Q: The target is a CSD domain-containing protein from Candidatus Kaiserbacteria.

Target sequence: MALERGVVKFFNDEKGYGFLITGEDEELFFHRRNGREVTQAADGALSLSYEPLPKGTCPKTYRTVLFERGRDAKGPVAERWGFDPNPKPCIKINWKGQGGHKYWPKVARPGST

Starting minibinder: GTEELYEILEGLGEEISLEYIAEKAKEYIKNMSADELEDLMTKVNQKMYDIARENGEVSDSVKDVHSEIMDAAADKYLERLEEEQ

Predicted complex (target, then binder):
């Protein structure tokens, strides 16, 4: 399954979820419980392992994440995700642009499906 | 640290002195480390979410100040990351 990249836009530590944003200004829901450790193959290729991230993981705004795209009844989701080992953000968010303001605030999602 | 800035940022919810809040945040940002900037951006976003939850919406003036702070913090953050490499 192909991995896509985005950055953490925001994350609600108390509720355990947030939204990431891609280079095309698409926001995807992501949940702490679907976070996975990232592994790197000998050729440098990155993949999501089956090892979950620690329970207390708090993704910081602008951290680059790798993710597997999915969709549920409420919209696009990152079905599995993990931190890019290179901490430099892959995208600069335009907070004044449509992607920056359009989705404030997101309605809280009742439990992940 | 940056505790004084976080007290100033509480004014976002009351929409009092928004221009002053933006100016002070930009002043503090100039001297913040990458770690401090990550925390700032995360907490400013959490504040916006809290405002929306309490009020049902966020005014355009507050969104503009949020964007000014986030854009300045992000620019400095990227500079800090380049310096650390």
């Amino acid at each position: 399954m192909a991995l896509e990249r985005g950055v953490v836009k925001f994350f609600n530590d108390e509720k355990g979820y947030g939204f990431l944003i891609t280079g095309e200004d698409e926001e995807l829901f992501f949940h702490r419980r679907n976070g996975r450790e990232v592994t790197q193959a000998a050729d440098g290729a990155l993949s999501l392992s089956y090892e979950p991230l620690p329970k207390g993981t708090c993704p910081k705004t602008y951290r680059t994440v790798l993710f597997e795209r999915g969709r549920d009844a409420k919209g696009p989701v990152a079905e599995r995700w993990g931190f890019d080992p290179n901490p430099k953000p892959c995208i600069k968010i335009n907070w004044k642009g449509q992607g920056g303001h359009k989705y404030w605030p997101k309605v809280a999602r009742p439990g992940s499906t | 640290g940056t505790e004084e800035l976080y007290e100033i940022l509480e004014g976002l919810g009351e929409e009092i002195s928004l221009e002053y809040i933006a100016e002070k945040a930009k002043e503090y940002i100039k001297n913040m480390s990458a770690d401090e900037l990550e925390d700032l951006m995360t907490k400013v976003n959490q504040k916006m979410y809290d405002i929306a939850r309490e009020n049902g919406e966020v005014s355009d003036s507050v969104k503009d100040v949020h964007s000014e702070i986030m854009d300045a913090a992000a620019d400095k953050y990227l500079e800090r990351l380049e310096e650390e490499q």

A: All structures and effects here are computed predictions, with nothing measured in a lab.

Q: What does A52Q/E68D do to the starting binder?

A: Predicted binding is essentially unchanged, so the starting design remains the current lead. Binder Ala52, in helix 3, grazes target Pro105, and the longer glutamine only brushes Pro105 and Lys106. Binder position 68, in helix 4, makes no lasting contact with either acidic side chain.

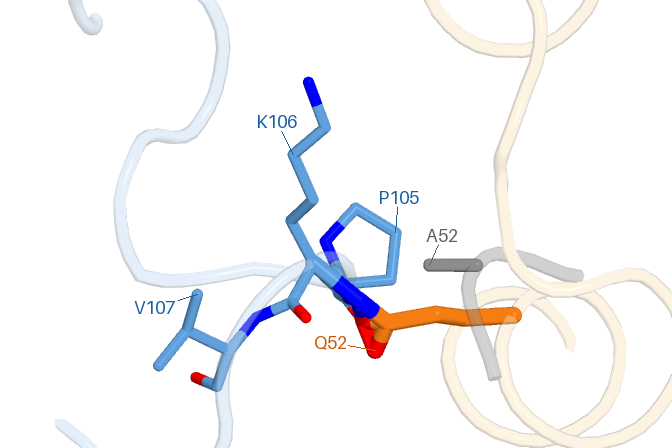
A52Q beside target Pro105, Lys106 and Val107, with the old side chain gray, the new one orange and target residues blue. Dashes in these pictures mark polar contacts in a single prediction; the description keeps to bonds found in a majority of the models.

Q: What about K24E/R53I?

A: It ranks higher and becomes the current lead. Binder Arg53 has no stable partner, whereas isoleucine lightly touches target Pro105; position 24, in helix 2, stays off the interface. Elsewhere, binder Thr42 gains contact with target Lys60, and binder Ser67 loses a hydrogen bond to the backbone of target Trp95. These small changes do not clearly explain the gain.

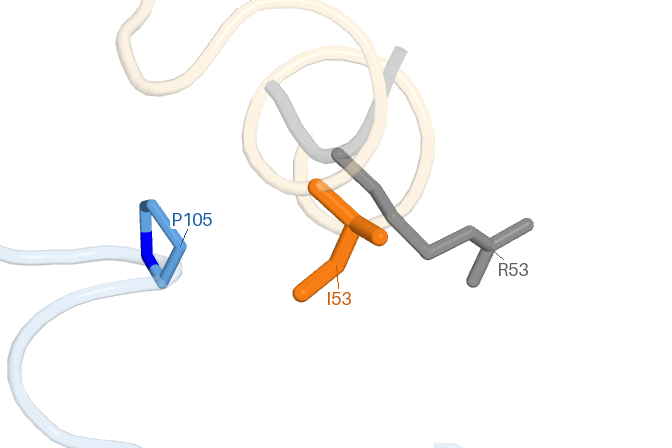
R53I beside target Pro105.

Q: How does D71A/Y77R fare?

A: Predicted binding is greatly reduced. In helix 4, binder Asp71 rests against target Trp95 and hydrogen-bonds to its backbone, which alanine's methyl group cannot do. Binder Tyr77 lies against target Tyr62 and Pro89, while arginine only skims them and Pro87. Either loss could be responsible.

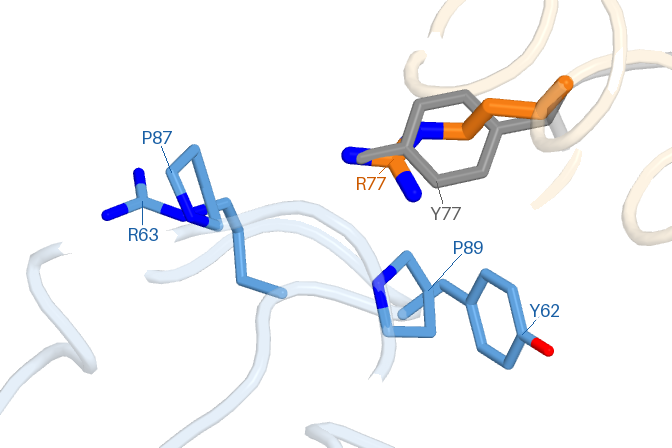
Y77R with target Tyr62, Arg63, Pro87 and Pro89.

Q: And Q46N/H66G?

A: This step ranks far lower, and the binder cannot be placed reliably. In the current lead, Gln46 only brushes target Phe11, Asn12 and Asp13, while binder His66 leans on target Trp95. Glycine removes that histidine ring and tends to destabilize helices, making it the likelier cause.

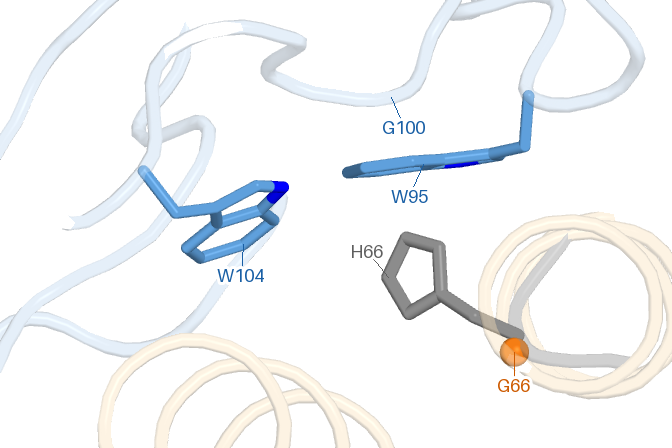
H66G laid onto the earlier design's pose, with target Trp95, Gly100 and Trp104.

Q: What happens with E38M/D71F?

A: The pair is predicted to be strongly deleterious, with no dependable bound structure. Binder Glu38, in helix 3, normally lies against target Lys60 and Arg63, and methionine removes a charge suited to those basic neighbors. Phenylalanine at binder position 71 cannot supply the aspartate's hydrogen bond. Both substitutions may contribute.

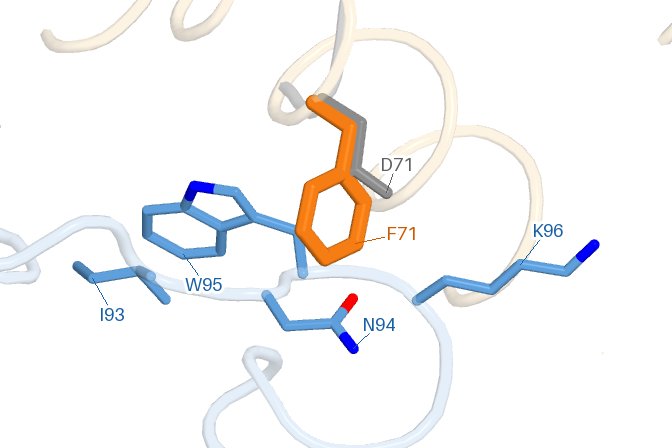
D71F laid onto the earlier design's pose, with target Ile93, Asn94, Trp95 and Lys96.

Q: What does D71E/A74V/E82L give?

A: It ranks much lower. Binder Glu71 keeps the charge but loses the hydrogen bond to target Trp95, suggesting that length matters. Binder Val74 meets target Tyr62 as alanine does, and binder Leu82 gives up a faint contact with target Lys88. Packing on target Trp95, Trp104 and Pro105 also thins elsewhere, so no single cause is established.

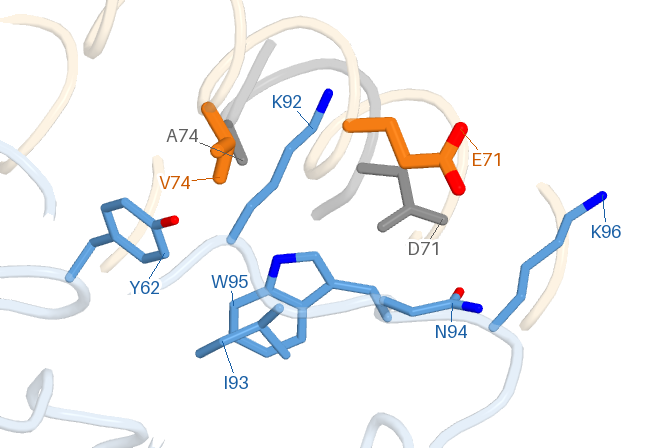
D71E and A74V with target Tyr62, Lys92, Trp95 and Lys96.

Q: How about E38F/I53L?

A: Predicted binding is sharply reduced, and the binder's placement becomes uncertain. Its Ile53 has only a glancing contact with target Pro105 to lose. Replacing binder Glu38 with a bulky, uncharged ring beside target Lys60 and Arg63 seems the larger disturbance.

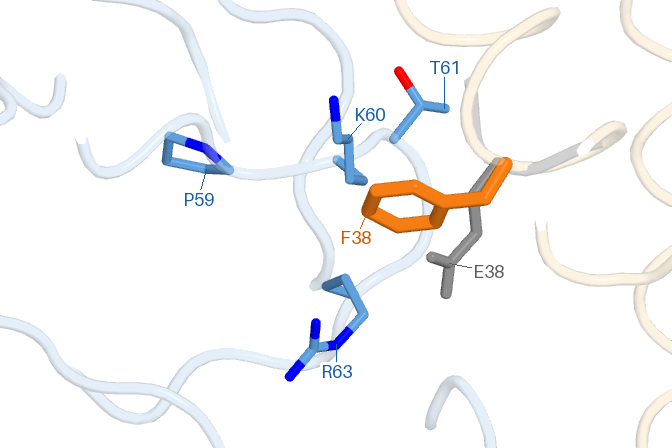
E38F laid onto the earlier design's pose, with target Lys60, Thr61 and Arg63.

Q: What is the effect of A52K/L78D?

A: It ranks lower and is not kept. Binder position 52 trades contact with target Pro105 for Trp104. In helix 4, Leu78 lies against target Pro89 and Lys92; aspartate keeps Pro89 and hydrogen-bonds to target Tyr62. Losses elsewhere may outweigh that bond: binder Asp75 loses its salt bridge to target Lys92, binder Tyr49 its hydrogen bond to target Tyr17, and binder Asn45 its contact with target Phe10.

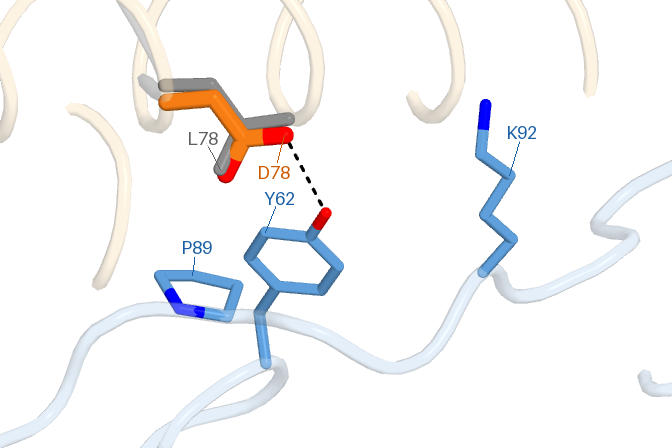
L78D with target Tyr62, Pro89 and Lys92.

Q: And M70L/L81M?

A: Predicted binding is reduced. In helix 4, Leu70 contacts target Trp95 as methionine does, and binder Met81 settles on target Pro89, which leucine only grazes. Binder Ser67 regains its hydrogen bond, while binder Asn45 loses contact with target Trp104. This mixed picture leaves the decline unexplained.

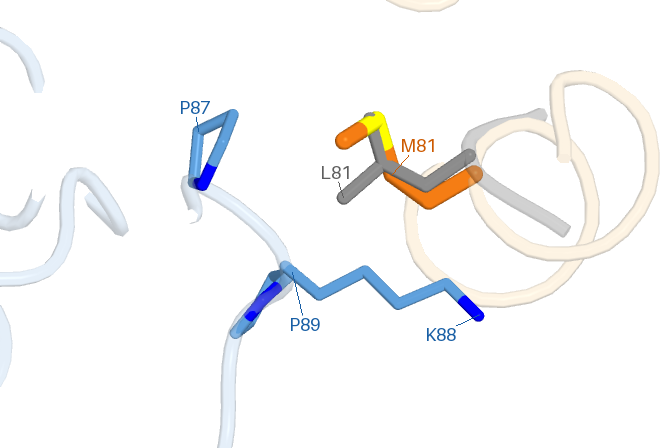
L81M with target Pro87, Lys88 and Pro89.

Q: What comes of A74M/L78D?

A: Predicted binding is improved, and both substitutions join K24E/R53I in the current lead. Binder Ala74 reaches only target Tyr62, but the long, flexible methionine also reaches Lys92, Ile93 and Trp95. Replacing leucine, binder Asp78 again hydrogen-bonds to target Tyr62 and now forms a salt bridge with Lys92. Since L78D ranks lower when paired with A52K, Met74 plausibly makes the difference by filling a largely hydrophobic space, though it is not tested alone.

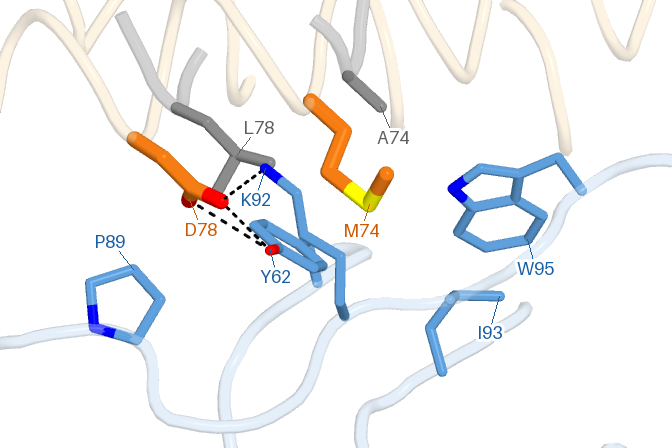
A74M and L78D with target Tyr62, Pro89, Lys92, Ile93 and Trp95.

Q: How does M48L/I53V compare?

A: It ranks far lower. In helix 3, Met48 spans target Gly99 and Trp104, whereas leucine keeps only Trp104, and the binder shifts on the target. Binder position 53 has no persistent contact before or after, so leucine's shorter, branched shape is the more likely problem.

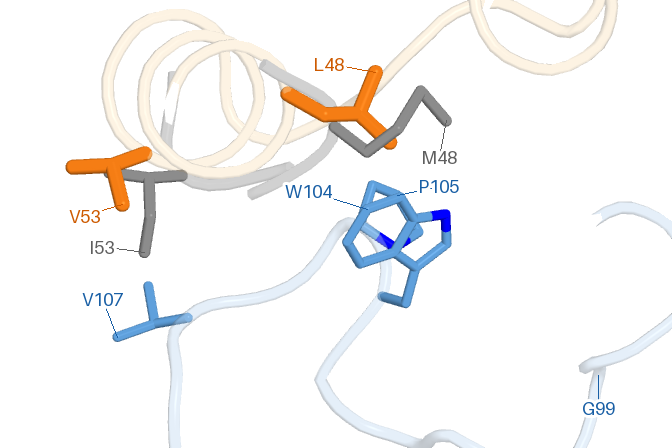
M48L and I53V with target Gly99, Trp104, Pro105 and Val107.

Q: What about E38F/M74R?

A: This step is predicted to be highly deleterious, leaving no trustworthy arrangement of the complex. The binder loses its acid beside target Lys60. Arginine also puts a positive charge where binder Met74 nestles among target Tyr62, Ile93 and Trp95, close to the already positive Lys92. Either mismatch could account for the result.

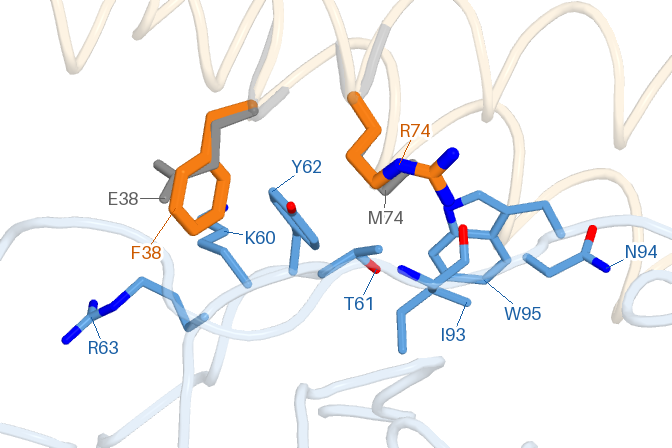
E38F and M74R laid onto the earlier design's pose, with target Lys60, Tyr62, Arg63, Ile93 and Trp95.

Q: And E38D/Y49F?

A: Predicted binding is greatly reduced, with no reliable placement. Aspartate keeps the charge of binder Glu38 but has less reach toward target Lys60. Binder Tyr49, in helix 3, sits against target Phe10 and Trp104, and phenylalanine removes only its hydroxyl. Which of these conservative substitutions matters is unresolved.

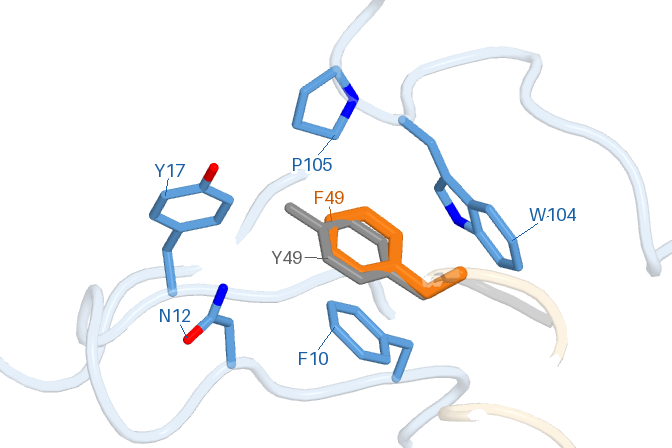
Y49F laid onto the earlier design's pose, with target Phe10, Asn12, Tyr17 and Trp104.

Q: What does E57D/V58I do?

A: The variant ranks lower. Both positions lie in a binder loop, where neither acid at 57 holds on to the target. Binder Val58 skims target Gly99, while isoleucine rests on target Trp104. The contacts offer no clear reason for the drop.

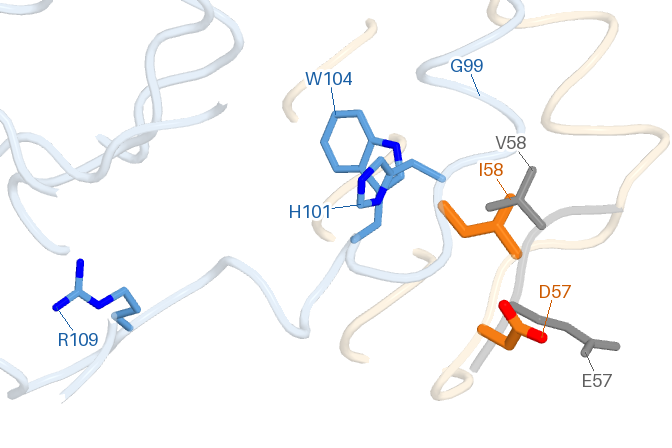
E57D and V58I with target Gly99, His101, Trp104 and Arg109.

Q: How does A52K/I53R/E82L fare?

A: It is predicted to be beneficial and becomes the current lead. Binder Lys52 contacts target Trp104, as alanine does by this stage, and position 53 returns to arginine, still without a stable partner. Binder Glu82 only brushes target Lys88, whereas leucine lies against the nonpolar ring of target Pro89. That packing may help, but A52K and E82L each appear in earlier, lower-ranking steps, so context probably matters.

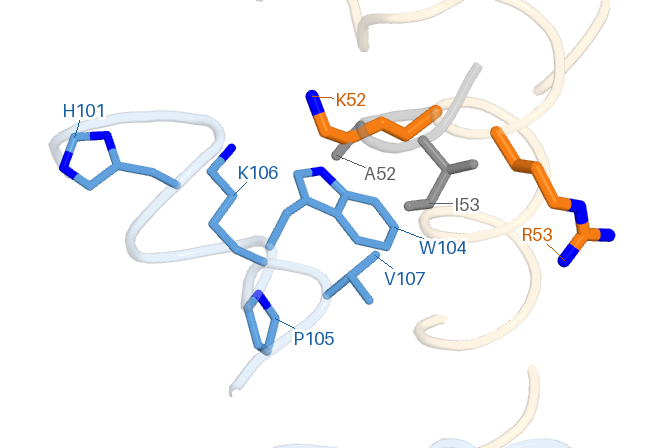
A52K and I53R with target His101, Trp104, Pro105 and Lys106.

Q: What happens with E38D/Y49K?

A: It ranks far lower, with no dependable bound structure, and is not kept. Binder Glu38 now forms a salt bridge with target Arg63 as well as touching Lys60, an arrangement a shorter acid may not sustain. Lysine also removes the aromatic ring that binder Tyr49 sets against target Trp104.

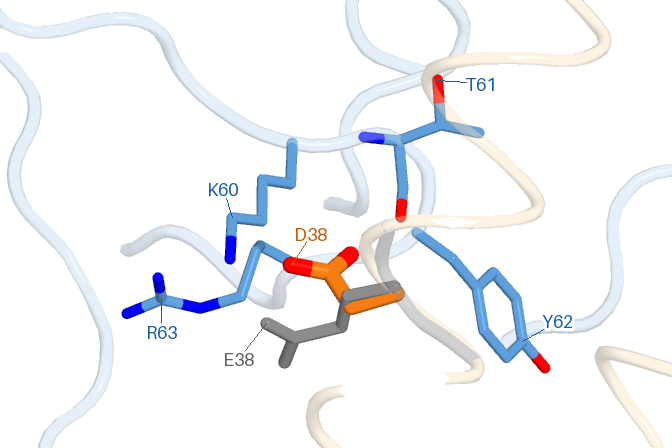
E38D laid onto the earlier design's pose, with target Lys60, Thr61, Tyr62 and Arg63.

Q: Which design ranks highest overall?

A: The one carrying K24E/A52K/A74M/L78D/E82L, with R53I reverted. It ranks far higher than the start, and its interface is predicted with confidence.

Final sequence: GTEELYEILEGLGEEISLEYIAEEAKEYIKNMSADELEDLMTKVNQKMYDIKRENGEVSDSVKDVHSEIMDAAMDKYDERLLEEQ

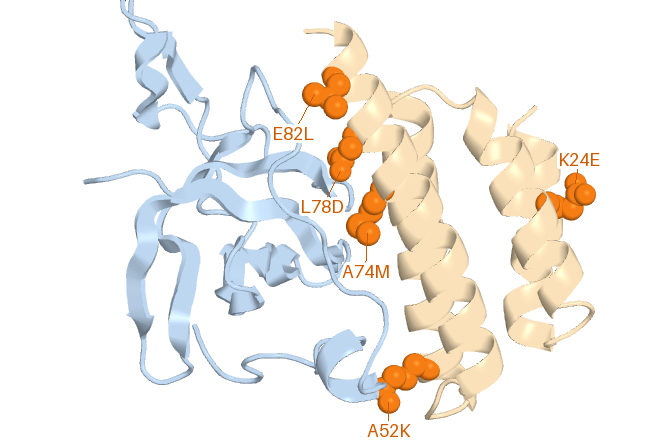
The whole final complex, with the target pale blue, the binder pale orange and side chains that differ from the start as orange spheres.

Q: What does this target want from a binder?

A: The predictions favor two helices that cover its exposed aromatic residues and offer acids to nearby basic ones. On binder helix 3, that means Glu38 and Asp39 for target Arg63 and Lys60, polar Thr42 and Asn45 for hydrogen bonds to target Thr61, and large Met48 and Tyr49 against target Trp104.

On helix 4, they favor His66 and Met70 against target Trp95, and a long hydrophobic residue at 74 spanning target Tyr62, Ile93 and Trp95. Binder Tyr77 adds a ring against target Tyr62, while binder Asp75 and Asp78 pair with target Lys92. Leucines at binder positions 81 and 82 cover target Pro89.

They disfavor every variant replacing binder Glu38 or Asp71, even with another acid, although Asp71 is not among the final design's main contacts. Variants that replace binder Met48, Tyr49 or Tyr77, or put glycine at 66 or arginine at 74, also rank far lower. Because all these substitutions come in combinations, each position's preference remains an inference.